# Fitting a nanobody to an acidic site on a YubB domain

A surface crowded with aspartate and glutamate poses a chemical problem: carboxylates are comfortable in water, and a binder that covers them must compensate for the water it displaces. The site considered here, on a bacterial YubB ferredoxin-like domain-containing protein, mixed such acids with polar and hydrophobic side chains across helices and loops.

The target sequence was: MGYRSEVGFACDPIVKEIIKTVSEWNKDLRQLINDGDDLTHDKEQGRWRWDWVKWYEGYPEIDTMERIMQFVENAEMQGLSYDSFGFIRIGEDYGDIEQKGAPFEFDLYVNRSVEI

The starting nanobody was: QVQLQESGGGLVQAGGSLRLSCAASERTLSIKTVGWFRQGPGKEREFAAAINTASRRTYYADSVKGRFTISRDNDKNTVYLQMNSLKPDDTAVYYCAASRTREQPLRRSPSGYVYWGQGTQVTVSS

A model of the two together, with the target as the first chain:
Amino acid sequence: MGYRSEVGFACDPIVKEIIKTVSEWNKDLRQLINDGDDLTHDKEQGRWRWDWVKWYEGYPEIDTMERIMQFVENAEMQGLSYDSFGFIRIGEDYGDIEQKGAPFEFDLYVNRSVEI
Amino acid sequence: QVQLQESGGGLVQAGGSLRLSCAASERTLSIKTVGWFRQGPGKEREFAAAINTASRRTYYADSVKGRFTISRDNDKNTVYLQMNSLKPDDTAVYYCAASRTREQPLRRSPSGYVYWGQGTQVTVSS
Repeated sequence: MGYRSEVGFACDPIVKEIIKTVSEWNKDLRQLINDGDDLTHDKEQGRWRWDWVKWYEGYPEIDTMERIMQFVENAEMQGLSYDSFGFIRIGEDYGDIEQKGAPFEFDLYVNRSVEI
Repeated sequence: QVQLQESGGGLVQAGGSLRLSCAASERTLSIKTVGWFRQGPGKEREFAAAINTASRRTYYADSVKGRFTISRDNDKNTVYLQMNSLKPDDTAVYYCAASRTREQPLRRSPSGYVYWGQGTQVTVSS
């Protein structure tokens, strides 16, 4: 039992290559990626969804993914910036929503509606 | 170094159609927007259309909206501009350009683009 999140992640090809490369050497990240639903429509991009995942700081696979996102956001290299990926996490608690990068640029957004 | 090559330009009668292609010499991992600009006789280079490489969301100048369609081939390093209902005022050299940003002001400005093709002439006769 434990607190669960829904997570969506999408990225440009250069970030996908970073993730693939790190996954070759990091079994924890590799397992996280393999456990995700690959929703890629364009083979060059990355697009994954995790339903009901423990997205906890301190977990090696989560810390590694978070470090990749932080690296990309802070890079001073061509083609690597905050708009090279999109990340959204929605926790079980109402209002527990975390966003990183530029999710809208990847058609990644929180969808809410009013039922009447 | 990325080189962009336009093709598909030519002479067409008013009301006609042309499809321009923009091929990149190599796949670049850093391109975030591909756009088309045009420069008519005695005019400044102006924005025509752009496509976001992540979402394929498209953007158009008001002067071409509804007549031009920009698209991207998933399996090829190629972007297209389908130009329908052409008018004499569409006569211009058309340039393909690529950008490392998705920010709205830079998307419509030539200064936001780092790679440029040599241009292809489109001439629309009355």

Every structure described here, and every gain, loss or tie in binding, was computed rather than measured. Each variant was built from the best design so far, called the incumbent, and compared with it.

Variant 1. Note on T53->I: predicted binding went down sharply. In the binder's CDR2 loop, T53 had hydrogen-bonded to target Q45 through its backbone. Isoleucine has the same backbone, yet the variant could not be placed reliably on the target, so that contact alone did not explain the loss.

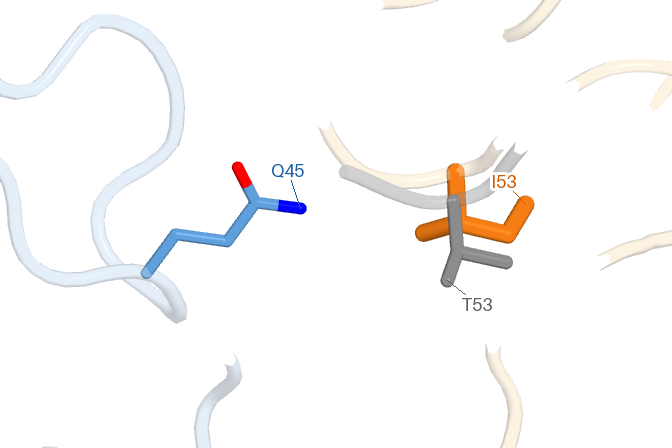
T53->I beside target Q45, with the old side chain gray, the new one orange and target residues blue, as in all the close-ups. Only one of the repeated predictions is pictured each time, with dashes for its possible hydrogen bonds; a bond that most other predictions lack is treated as absent in the text.

Variant 2. From what the model said, R27->F, R100->Y and R102->M together likely diminished binding greatly. R27 in CDR1 had formed a salt bridge with target E44. In CDR3, R100 had hydrogen-bonded to target Q78, and R102 had paired with target D12. No dependable complex emerged. Removing three positive charges opposite an acidic surface was a plausible cause, though their individual shares were unknown.

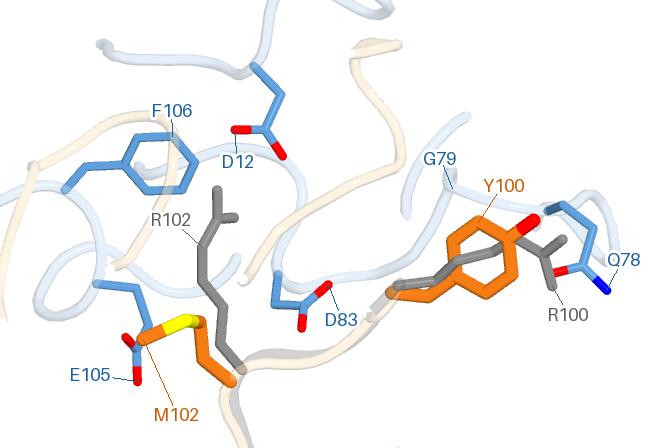
R102->M and R100->Y laid onto the incumbent's pose, near target D12, Q78, D83 and E105.

Variant 3. Bearing V34->L, the binder was predicted to bind with about unchanged strength. Neither side chain at this CDR1 position made a lasting contact with the target, which probably left the extra carbon little to influence. The starting design remained the incumbent.

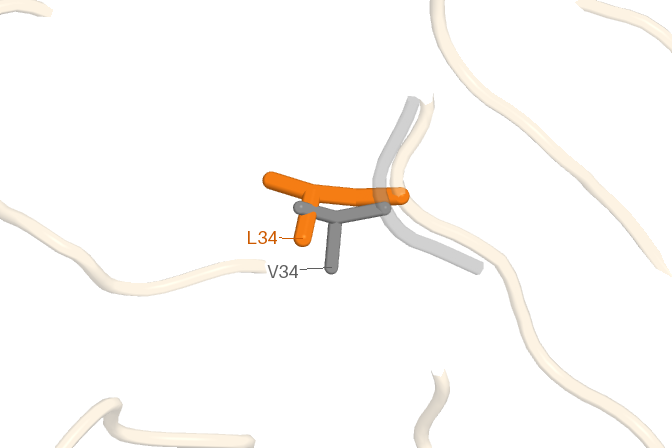
V34->L, with no target residue near enough to draw.

Variant 4. Note on N52->D: modelled binding fell steeply. N52 in CDR2 had hydrogen-bonded to both the backbone and the side chain of target E105, and with aspartate the binder's placement became uncertain. The two residues have similar shapes, but the swap replaced an amide that donates hydrogen bonds with a carboxylate likely to repel glutamate.

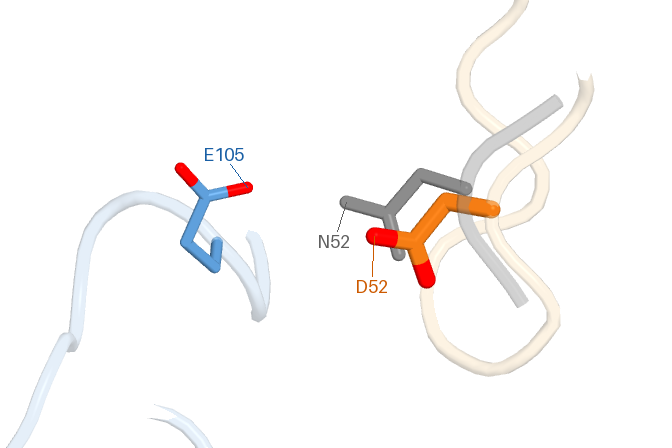
N52->D beside target E105.

Variant 5. According to the model, R100->L likely enhanced binding. The arginine had both hydrogen-bonded to target Q78 and rested against it, while leucine kept only the packing. The hydrogen bond was apparently dispensable, and a shorter nonpolar side chain may have cost less to immobilize and strip of water. This variant became the incumbent.

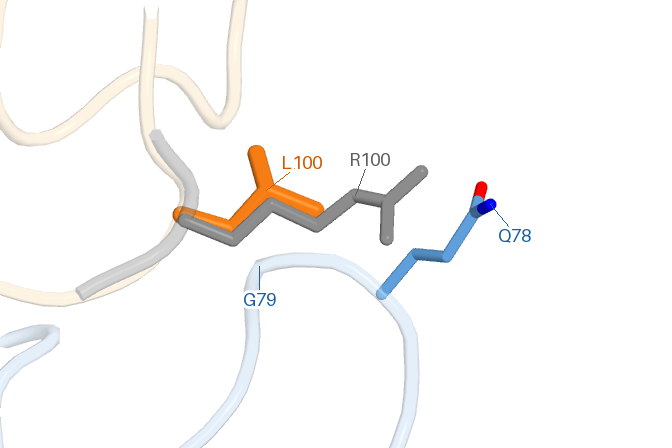
R100->L next to target Q78 and G79.

Variant 6. Bearing A54->N, the binder was expected to bind far less strongly. The methyl group of A54 in CDR2 had sat against target F106, and asparagine yielded no trustworthy bound arrangement. A larger, polar amide probably suited that aromatic neighbor poorly.

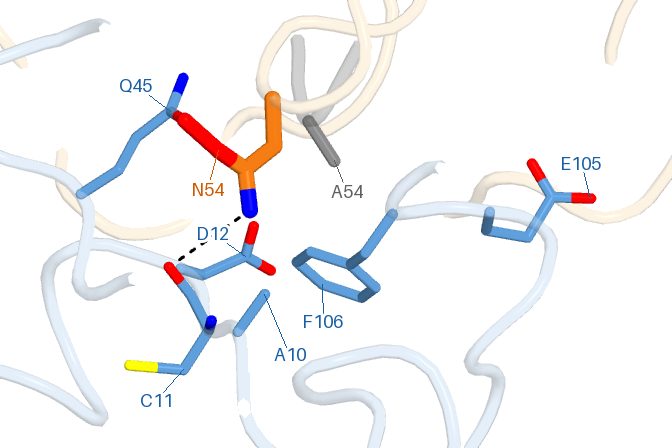
A54->N among target residues including Q45, E105 and F106.

Variant 7. Note on T28->S, T33->V and Q104->E: predicted binding went up. The first two positions lay in CDR1 and the third in CDR3, and none touched the target consistently before or after. The contacts therefore did not explain the gain, and no single mutation could be credited. All three joined L100 in the new incumbent.

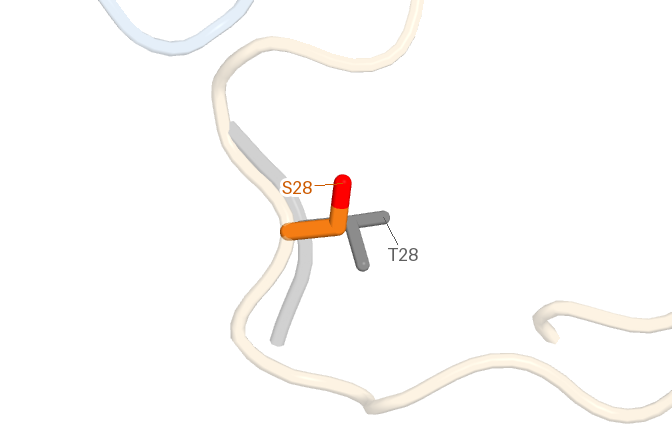
T28->S, with no target residue within drawing range.

Variant 8. By the model's account, S28->N, R57->V and T101->Y likely weakened binding a great deal. R57 in CDR2 had formed a salt bridge with target D107, packed against target F104 and hydrogen-bonded to its backbone, whereas valine only grazed D107. Binder position 28 stayed out of steady contact, and position 101 lost a faint touch on target D83. Elsewhere, binder A54, Y59 and N74 gained hydrogen bonds, while binder L29 lost a backbone bond to target I14. Losing the arginine seemed the likeliest cause, but it was not tested alone.

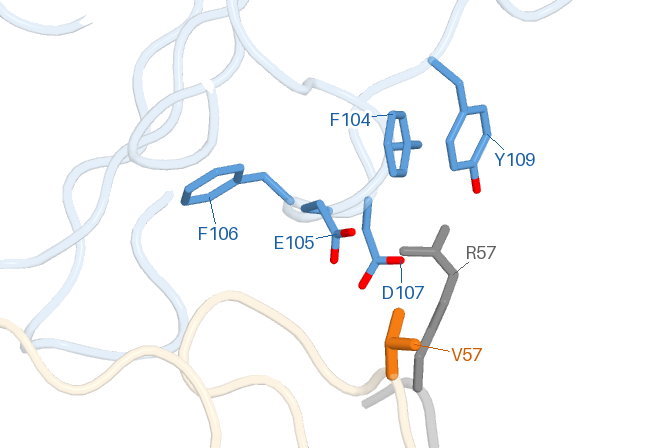
R57->V facing target F104, E105, F106, D107 and Y109.

Variant 9. Bearing N52->D, this time on the updated incumbent, the binder was predicted to bind much less strongly. The aspartate sat close to target E105, negative charge beside negative charge, where asparagine had made hydrogen bonds. This supported the repulsion inferred earlier. New contacts elsewhere, including a salt bridge from binder framework residue R72 to target E44, did not compensate.

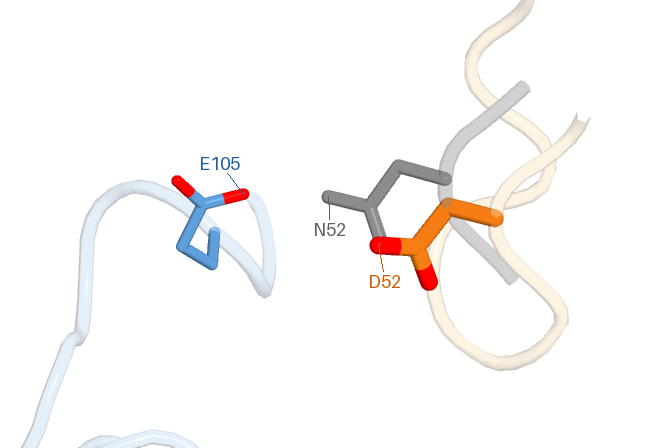
N52->D in the updated incumbent, with target E105.

Variant 10. Note on K32->N: computed binding dropped heavily. K32 in CDR1 had packed against target G79, D83 and S84, hydrogen-bonded to S81 and S84, and formed a salt bridge with D83. The variant had no convincing docked position. Short, neutral asparagine presumably lacked both the reach and the charge for that network.

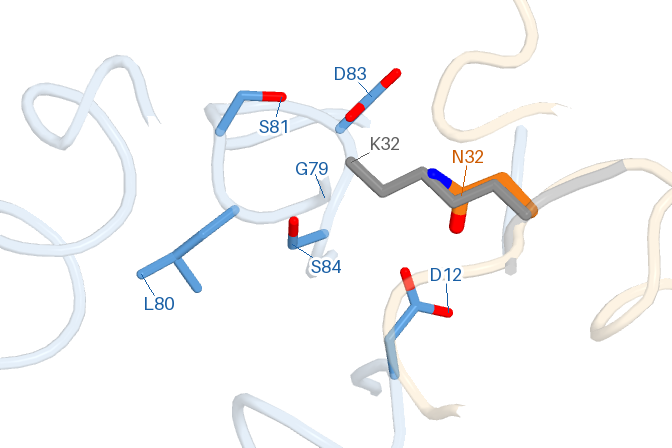
K32->N laid onto the incumbent's pose, near target G79, S81, D83 and S84.

Variant 11. From what the model said, A54->F likely diminished binding. Where alanine had touched only target F106, phenylalanine also reached A10, C11, Q45 and R47. Wider contact did not mean a better fit, perhaps because the ring crowded this part of the interface.

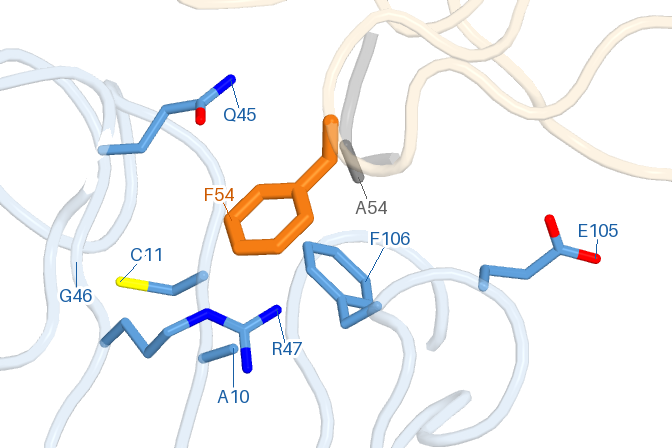
A54->F among target residues including A10, C11, Q45, R47 and F106.

Variant 12. With A54->T, the binder was modelled as binding far more weakly. Threonine kept the contact with target F106 and added packing and a backbone hydrogen bond to target Q45, so the contacts offered no clear explanation. Both polar replacements had fared worse than bulky phenylalanine, suggesting that alanine's nonpolar character mattered along with its small size.

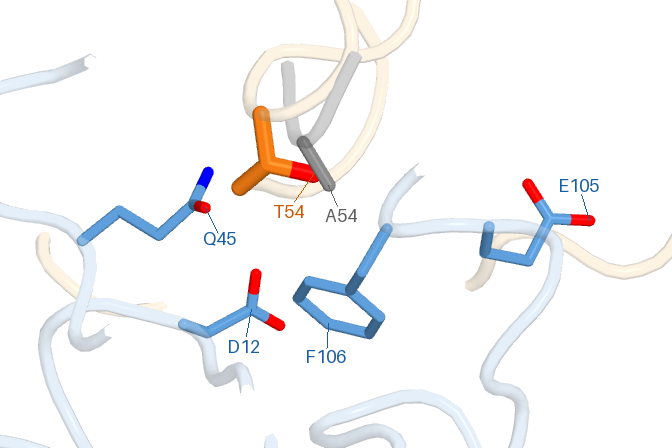
A54->T with target D12, Q45, E105 and F106.

Variant 13. Note on R102->G: predicted binding went far down. Besides its salt bridge to target D12, R102 had hydrogen-bonded with target D83 and leaned on target E105. With glycine, the model could not settle on a complex. The mutation removed the whole charged side chain and may also have loosened CDR3.

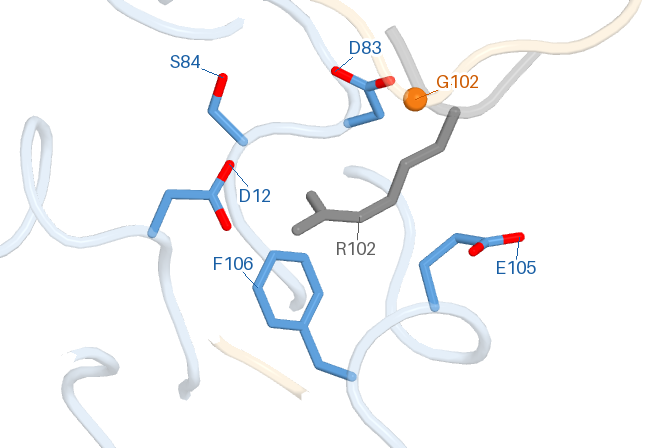
R102->G near target D12, D83, S84, E105 and F106.

Variant 14. The model indicated that S55->Q likely reduced binding substantially. S55 in CDR2 had rested against target D107, and glutamine touched both that residue and target F106. No lost contact accounted for the drop, although the longer side chain may have been hard to accommodate.

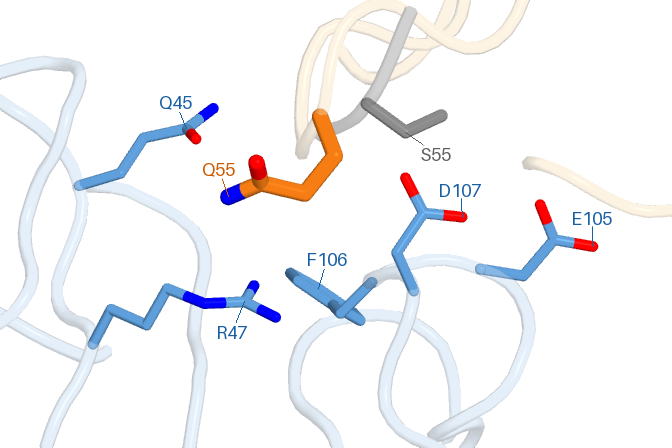
S55->Q beside target residues including F106 and D107.

Variant 15. Bearing S30->F, the binder was predicted to bind more strongly. S30 in CDR1 had touched only target G79, while phenylalanine also reached target I14 and M77. Covering those hydrophobic side chains with an aromatic ring plausibly outweighed the accompanying loss of the hydrogen bond from binder K32 to target S81. F30 was carried forward in the new incumbent.

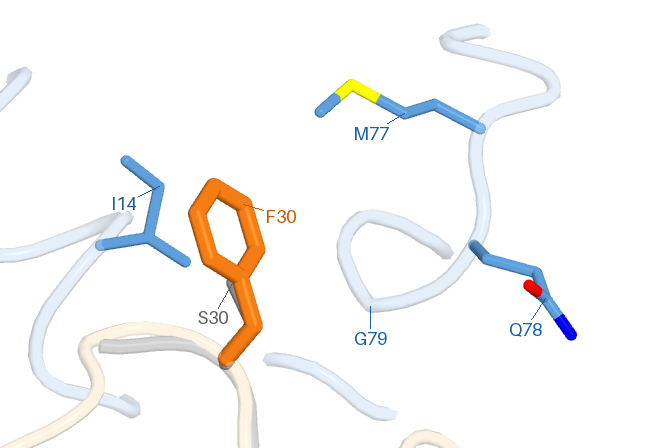
S30->F with target I14, M77, Q78 and G79.

Variant 16. Note on L100->R: modelled binding went down. The restored arginine lay against target Q78, as leucine had, but without its original hydrogen bond. It probably brought a charge with no partner to repay its partial burial. Leucine stayed, having been favored in both directions.

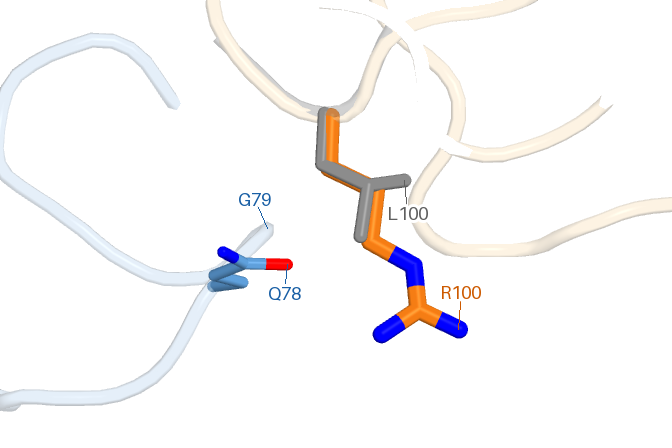
L100->R next to target Q78 and G79.

Variant 17. Going by the model, L29->F, K32->Y and S55->R together likely diminished binding severely. L29 in CDR1 had nestled against target P13, I14 and E17, K32 had paired with target D83, and S55 had touched target D107. No reliable structure was available to show new contacts. Other substitutions at positions 32 and 55 had already hurt on their own, so this result said little about F29.

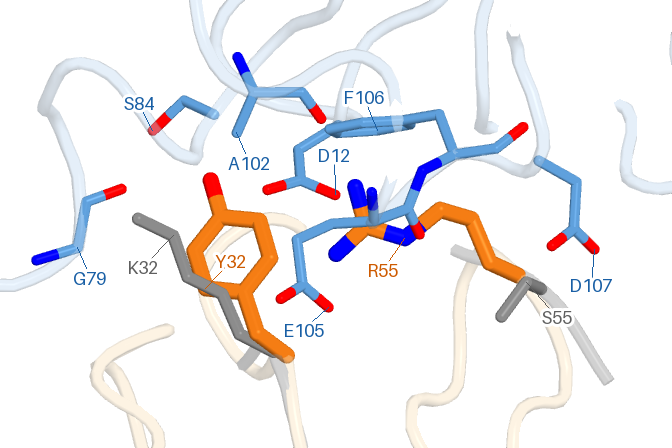
K32->Y and S55->R laid onto the incumbent's pose, near target G79, S84, F106 and D107.

Variant 18. Carrying K32->I, the binder was expected to bind much less strongly, and its position on the target was unresolved. Isoleucine offered hydrocarbon for packing but could supply neither lysine's salt bridge to target D83 nor its side-chain hydrogen bonding. Together with the asparagine result, this pointed to a need for a long, positively charged side chain.

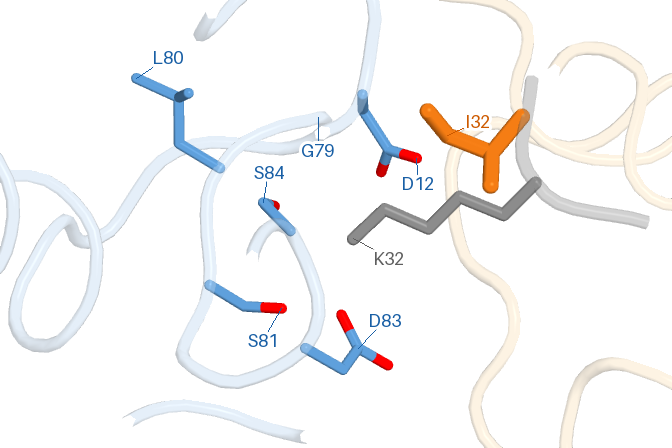
K32->I among target residues including G79, S81, D83 and S84.

The best design overall was variant 15, which carried T28->S, S30->F, T33->V, R100->L and Q104->E. It was predicted to bind far better than the starting nanobody, and its interface was modelled with confidence.

Its sequence was: QVQLQESGGGLVQAGGSLRLSCAASERSLFIKVVGWFRQGPGKEREFAAAINTASRRTYYADSVKGRFTISRDNDKNTVYLQMNSLKPDDTAVYYCAASLTREEPLRRSPSGYVYWGQGTQVTVSS

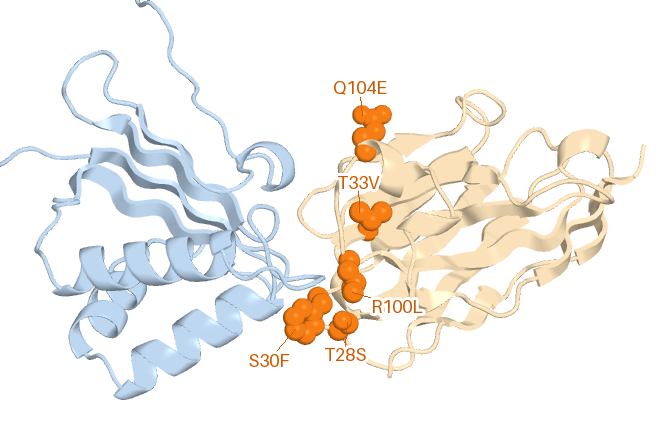
The whole final complex, with the target pale blue, the binder pale orange and the side chains that differ from the start as orange spheres.

Against this target, the predictions favored positive charges with specific acidic partners: binder K32 with target D83, R102 with target D12 and R57 with target D107. Single mutations supported the first two, while R57 was changed only alongside others. Binder R27 and R72 also paired with target E44 and D42, respectively, but neither was tested alone. Opposite target E105, the neutral amide of binder N52 was preferred to an acid.

Away from the acids, the predictions favored nonpolar packing, with binder F30 over target I14 and M77, L100 against target Q78, and little A54 against target F106. They argued against removing the paired charges, setting a carboxylate beside target E105, or enlarging the compact CDR2 residues T53, A54 and S55, even when a bigger side chain touched more of the target.